The target is ribosomal-protein-alanine N-acetyltransferase from Lactobacillales.

Target sequence: MNHCGTQEIESERLLLRKFEENDAELMYKNWANDTEVTQFLTWPAHESSDETRSLLKNGILSYEDPDTYRWCIVLKETGEPIGSISVVSISTRVESVELGYCIGKEYWNKGFMTETLKEIVFFLFKDIGVNRIEAHVDPRNAGSGKVLEKSGLTYTGLRRQVAINNTGLCDIMTYEIIRQDYSSL

Starting minibinder: MRFPFDDDDTDEALEELKQMYRSPKNAEDLKKFHKLFFYLLPKLKDKKNKKKLFNFYYYQVGGYFDE

Folding the sequences together gives this model.
């Protein structure tokens, strides 16, 4: 892997960029305060925009690390933050990364996360040179599994009672893609 | 991954955060961990320690599941 940090990426409708402190108000409004968005995530909905601002402000230094991959998803039409995608785990030994992502409820079912994932998958294979990309989904989150399949990842197994999310002890479904099978390479 | 602060970092919230590091956990533990994280992060004055805490939080408790 050749780590190069969080690079700006543009798609048809979206801009993927580093978070900024001034994203806090729209991040809070558009998804971070929404318990329906955070239900199957590992962090609780934020209780105020000040909490969101503190997270963003204090996270800026991590972007100096070349293995930090944390994107704000911006809708080009409005200029507004609508969600987040990041690498949440890295295995250097087998060159594998794990993705985590979320998007505000108003932006569900419009193809935005599929568009994002396709750009991130391309970046990770082409620019970073990862071997394997994975994501984990609580089985109760059927929408996320469909997004992963549309983005080229394949379901490969259920792991029972292996994770903790905002609902407590949970199962995960694993979706993945390896370099060997990435057809646009 | 080891907790990134040693015994010389004696802030009581850091000690409680170390205790929360253990696995397995439940949803109440996630809530307590996030409360301690949001309390502690802005109070750290050393930029190196602040980055360590943020990275520890992000890789240990980062989001796995969404839409």
């Amino acid at each position: 892997m050749n780590h190069c940090g969080t690079q700006e990426i543009e798609s048809e409708r979206l801009l993927l960029r580093k978070f900024e402190e001034n994203d806090a108000e729209l991040m809070y409004k558009n998804w971070a305060n929404d318990t329906e968005v955070t239900q199957f995530l590992t962090w609780p909905a934020h209780e105020s925009s000040d909490e969101t601002r503190s997270l963003l402000k204090n996270g800026i230094l991590s972007y100096e690390d070349p293995d930090t991959y944390r994107w704000c998803i911006v809708l080009k039409e409005t200029g507004e933050p609508i969600g987040s995608i990041s690498v949440v785990s890295i295995s250097t030994r087998v060159e594998s990364v794990e993705l985590g992502y979320c998007i505000g409820k108003e932006y569900w079912n419009k193809g935005f996360m599929t568009e994002t994932l396709k750009e991130i998958v391309f970046f990770l294979f082409k620019d970073i040179g990862v071997n394997r990309i994975e994501a984990h989904v609580d089985p109760r989150n059927a929408g996320s599994g469909k997004v992963l399949e549309k983005s080229g990842l394949t379901y490969t197994g259920l792991r029972r009672q292996v994770a903790i999310n905002n609902t407590g002890l949970c199962d995960i479904m694993t979706y993945e893609i390896i370099r060997q099978d990435y057809s646009s390479l | 991954m080891r907790f990134p602060f040693d015994d010389d970092d004696t802030d009581e919230a850091l000690e409680e955060l170390k205790q929360m590091y253990r696995s397995p956990k439940n949803a109440e533990d996630l809530k307590k961990f996030h409360k301690l994280f949001f309390y502690l992060l802005p109070k750290l004055k050393d930029k190196k320690n602040k980055k360590k805490l943020f990275n520890f939080y992000y890789y240990q408790v980062g989001g796995y599941f969404d839409e």

All structures and outcomes here are computed rather than measured, and real binding may differ.

Is predicted binding worse or better with Lys50Gly in the binder? Better. Lys50, in helix 3, packs and hydrogen-bonds with target Asn58, which glycine only grazes. However, binder Phe54 now reaches Asn58, and binder Leu41 reaches target Ser54. Removing the long side chain may let these hydrophobic neighbours settle closer. This mutant becomes the current lead.

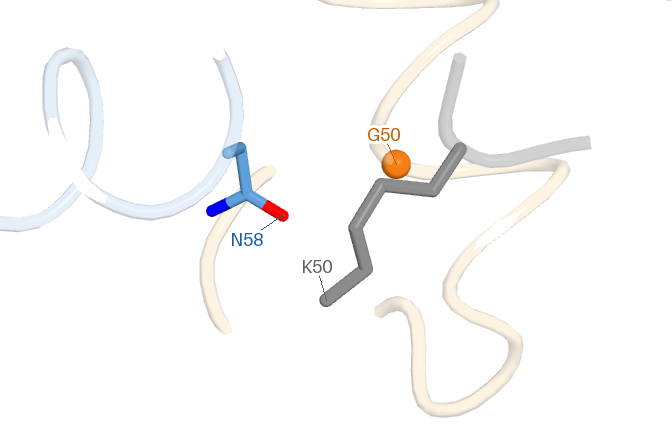
Lys50Gly beside target Asn58, with the old side chain gray, the new residue orange and the target blue. The close-ups each come from a single predicted structure, whose polar contacts are dashed; only those that persist from model to model count as bonds in the text.

How does Lys31Leu + Tyr58Ser affect the computed favourability of binding? It goes down, so the current lead stays. In helix 2, Leu31 rests on target Pro44, which the lysine hardly reaches. In helix 3, Ser58 loses the tyrosine's packing against target Arg70 and finds no stable partner, and the binder shifts. Losing the ring may outweigh the new contact, though neither change is tested alone.

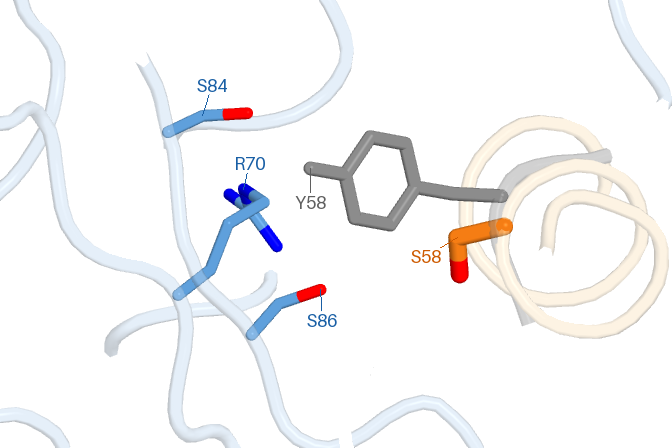
Tyr58Ser with target Arg70, Ser84 and Ser86.

Is Tyr64Gln + Asp66Trp a predicted improvement over the current lead? No, it is on par, and is not kept. In the binder's tail loop, Gln64 gives up packing and a backbone hydrogen bond with target Thr42. Trp66 trades target Phe40 and Asp138 for Tyr101 and Ser144, removing a close pairing of negative charges. Gains and losses may cancel.

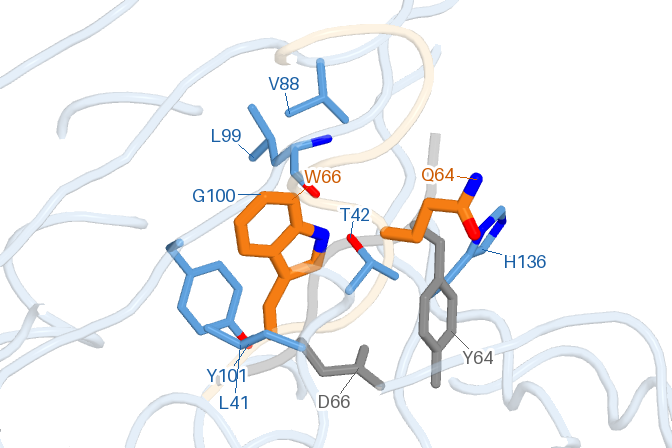
Tyr64Gln + Asp66Trp near target Thr42, Tyr101 and His136.

What does Glu67Gln do to expected binding strength? It increases it. The binder's terminal glutamate only skims the target, whereas glutamine lies against target Val37, Cys102 and Trp108 and hydrogen-bonds with Asn141 and the backbones of Glu36 and Tyr101. A neutral amide is probably easier to bury in this partly hydrophobic patch. The change joins the current lead.

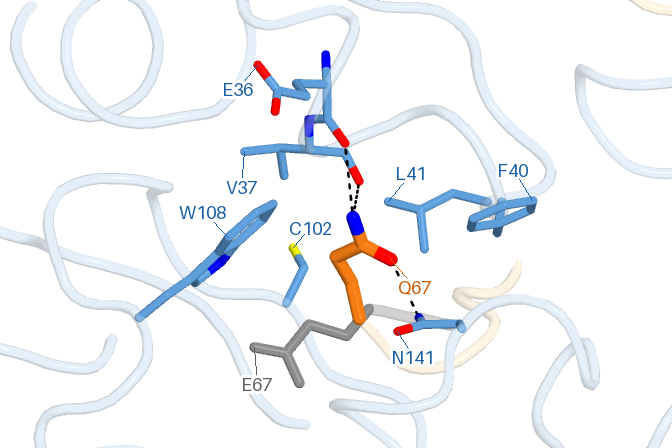
Glu67Gln among target Glu36, Val37, Cys102, Trp108 and Asn141.

Is modelled binding worse or better with Phe65Gln? Neither; it is about the same, and Phe65 stays. The ring's contact with target His136 gives way to glancing contacts with target Leu41 and Thr42, and binder Asp66 loses its hydrogen bond to target Tyr101. Phenylalanine seems to contribute little at this tail position.

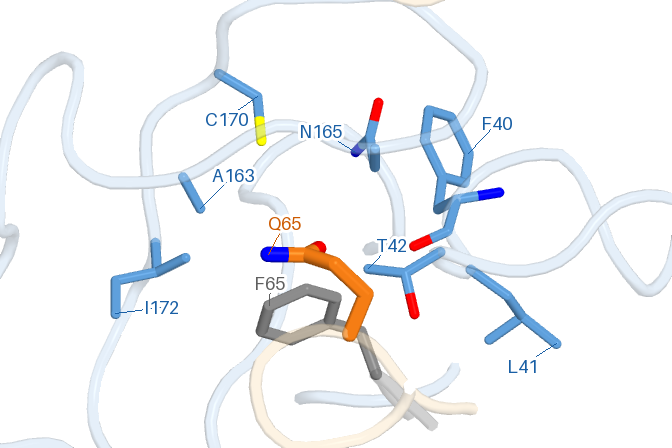
Phe65Gln near target Phe40, Leu41 and Thr42.

How does the predicted favourability of binding respond to Leu41Tyr in the binder? It falls sharply, and the change is dropped. Leucine, in helix 2, fits against target Ser54 and Asn58. Tyrosine adds a hydrogen bond to the Asn58 backbone but leaves Ser54, while binder Phe37 and Lys51 lose target Leu55 and Leu61, respectively. The larger ring probably disturbs the fit along this target helix.

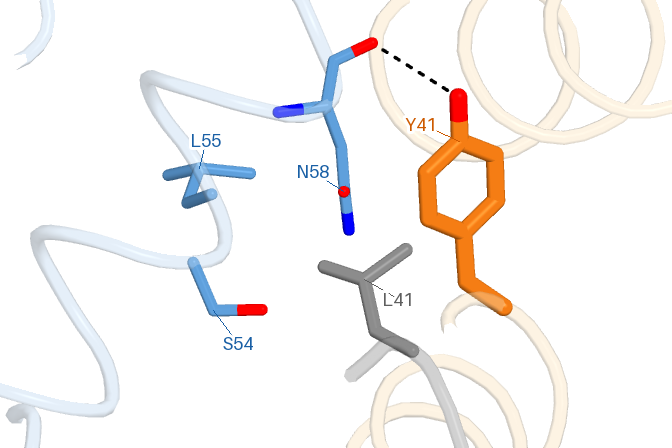
Leu41Tyr beside target Ser54, Leu55 and Asn58.

Is Pro24Leu + Tyr58His expected to improve on the current lead? Yes, and both changes carry forward. Loop position 24 only brushes target Ile164 either way. His58 keeps a ring against target Arg70 and exchanges a hydrogen bond with Ser86 for one with the Val87 backbone. The smaller ring may suit this strand better, although it is not tested alone, and the binder's tail also loses contacts with target Tyr101.

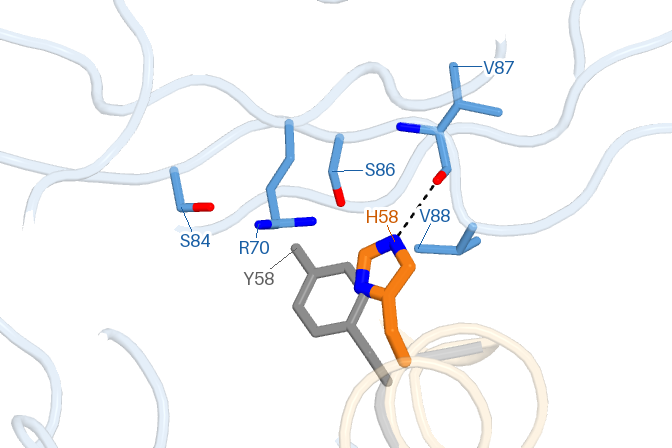
Tyr58His with target Arg70, Ser86 and Val87.

What is the impact of Phe54Arg on computed binding strength? It decreases greatly, so Phe54 stays. From helix 3, the ring spans target Leu55, Asn58, Gly59 and Arg70, while arginine reaches only Asn58 and Leu61. Binder Lys51 also loses its packing against target Leu61 and Ser62. Arginine probably fills this space poorly and brings an unwelcome positive charge near target Arg70.

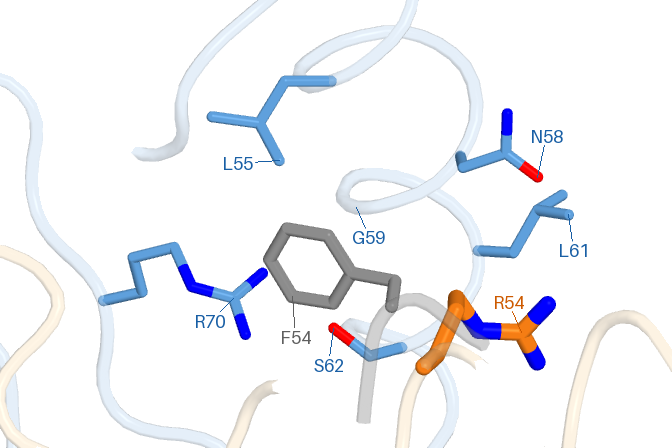
Phe54Arg among target Leu55, Asn58, Gly59, Leu61 and Arg70.

Does Phe38Ser + Gly50Gln make predicted binding worse or better? Far worse, and neither change is kept. Phe38, in helix 2, covers target His46 and Glu51, while serine scarcely reaches Glu51. Gln50 hydrogen-bonds to target Asn58, but binder Leu41 and Phe54 lose the contacts that came with glycine. Both the missing ring and the renewed bulk could be responsible.

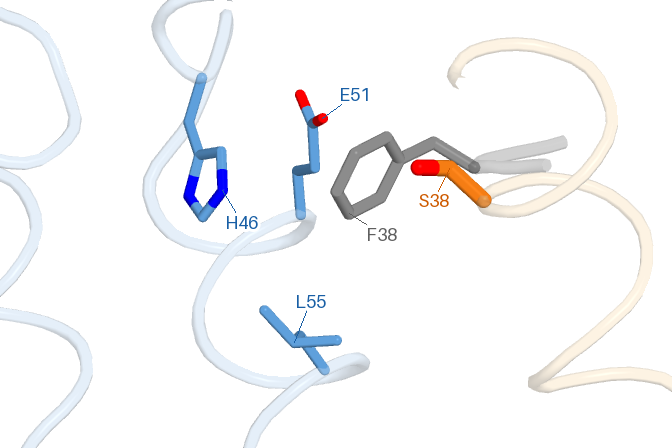
Phe38Ser near target His46, Glu51 and Leu55.

How is the modelled favourability of binding affected by Gly50Asp + Asp66Pro? It goes down, and the current lead stands. Asp50, like glycine, hardly meets target Asn58. Where Asp66 leans on target Asn141, Pro66 meets target Leu41 and Tyr101, and its backbone hydrogen-bonds to Asn141 and Ser144. Binder Lys51 loses target Ser62, but the contacts do not readily explain the decline.

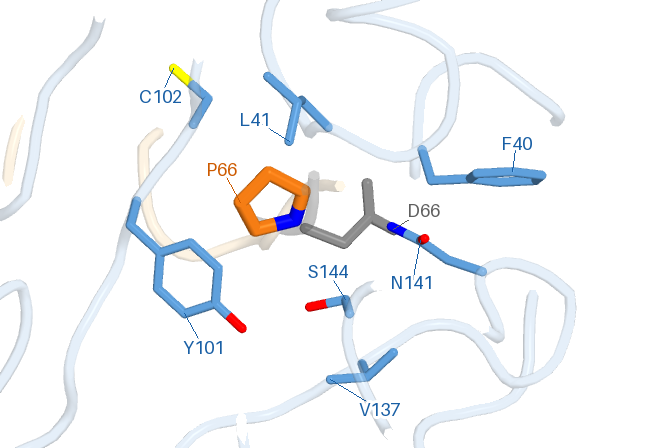
Asp66Pro with target Leu41, Tyr101, Asn141 and Ser144.

Does Gly50Ser + Asp66Asn improve on the current lead? No, it is predicted to be about level, and is set aside. Ser50 settles against target Asn58, while Asn66 has a looser hold than aspartate on target Asn141. A small side chain appears tolerable at position 50, at least in this pairing.

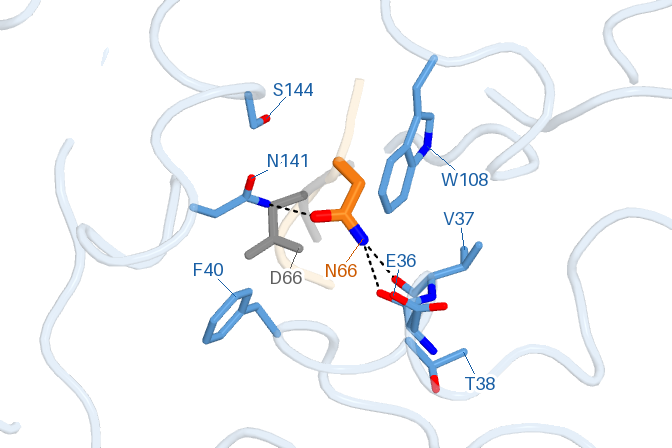
Asp66Asn near target Phe40, Asn141 and Ser144.

What happens to expected binding strength with Gly62Gln + Phe65Tyr? It increases, and this mutant becomes the current lead. At the end of helix 3, where glycine makes little contact, Gln62 lies against target Trp43 and hydrogen-bonds through its backbone to Thr42. Position 65 moves from target Tyr101 to His136, Arg159 and Ile172, with a hydrogen bond to Arg159. Both new residues combine packing with polar bonding, so either could account for the gain.

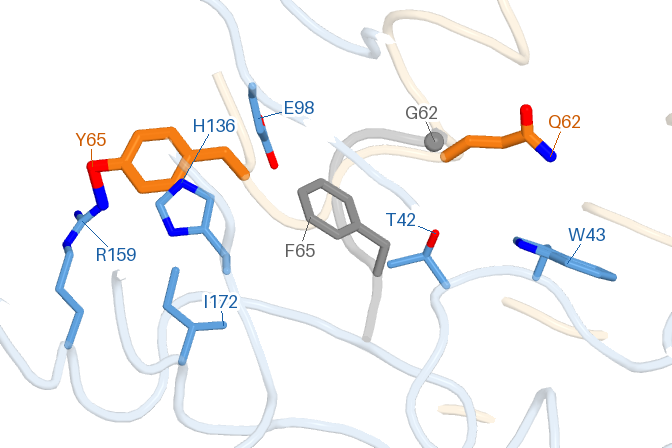
Gly62Gln + Phe65Tyr with target Thr42, Trp43, His136, Arg159 and Ile172, the old binder laid onto the new pose.

Is computed binding worse or better with Asn26Ser + Gly63Arg? Neither, and the pair is not kept. Loop position 26 remains at the fringe, near target Ile164. Unlike the loosely placed glycine, Arg63 engages target Val88 and Ser89 and forms a salt bridge with Glu98. The added contacts bring no clear benefit, perhaps because ordering and desolvating arginine is costly.

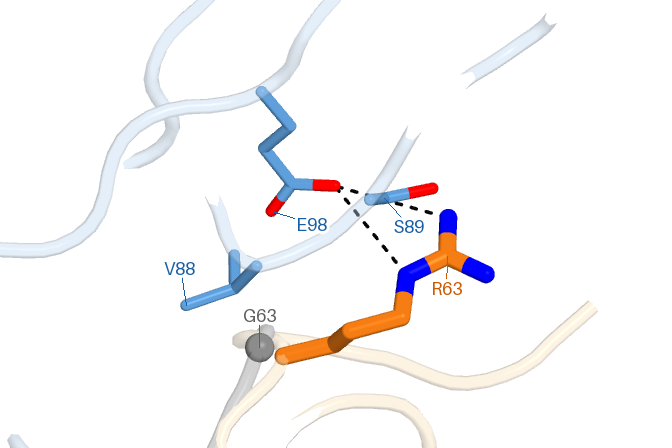
Gly63Arg beside target Val88, Ser89 and Glu98.

How does Phe38Leu + Tyr57Phe affect the predicted favourability of binding? It drops steeply, so the current lead holds. Leu38 keeps target Glu51 but trades His46 for Leu55. Position 57, in helix 3, moves from target Leu55 to Trp43, and the binder docks differently. Either the smaller side chain at 38 or the missing hydroxyl at 57 might cause the rearrangement.

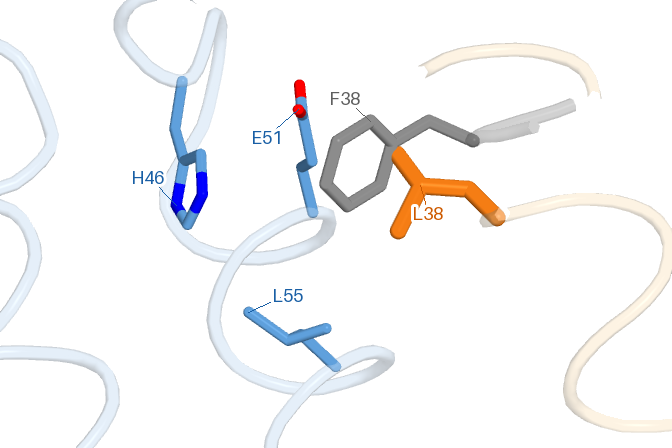
Phe38Leu with target His46, Glu51 and Leu55.

Is Phe38Leu + Tyr64Arg a predicted improvement? No, it is a large step backward, and is discarded. Leu38 again loses target His46. Tyr64 hydrogen-bonds to the target's Phe40 backbone and nestles against Thr42, His136 and Ile172, whereas arginine merely grazes Thr42. Every mutant lacking Phe38 fares much worse, which suggests that its ring matters, though each carries a second change.

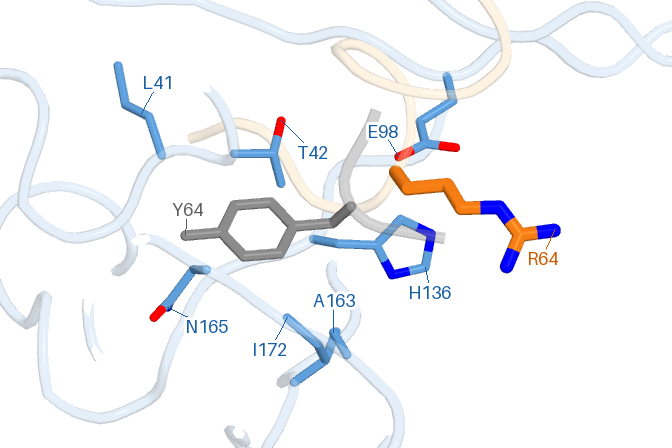
Tyr64Arg near target Thr42, His136 and Ile172.

The best design overall carries Pro24Leu + Lys50Gly + Tyr58His + Gly62Gln + Phe65Tyr + Glu67Gln. It is predicted to bind far better than the starting design, with a confidently modelled interface.

Final sequence: MRFPFDDDDTDEALEELKQMYRSLKNAEDLKKFHKLFFYLLPKLKDKKNGKKLFNFYHYQVQGYYDQ

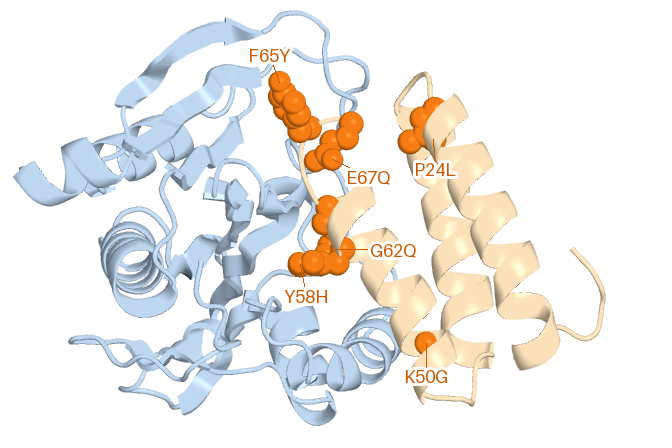
The final complex, with the target pale blue, the binder pale orange and the side chains that differ from the start as orange spheres.

What, then, does this target want from a binder? The predictions favour close hydrophobic packing along the target's surface from His46 to Gly59, supplied by binder Leu41, Phe54 and probably Phe38, with a small residue at 50 leaving them room. Nearby, binder Lys51 keeps a salt bridge with target Asp65. On the evidence of paired changes, they also favour side chains that both pack and hydrogen-bond: binder His58 by target Arg70, and binder Tyr64 and Tyr65 around target His136 and Ile172, along with binder Gln62 against target Trp43. Neutral glutamine is preferred to glutamate at binder position 67, although it is not among the final model's main contacts.

The predictions argue against tyrosine at binder position 41, arginine at 54 and long side chains at 50, and, less certainly, against removing the rings at 38, 58 or 64. An extra hydrogen bond or salt bridge is no assurance of better predicted binding, especially when existing packing is lost to make it.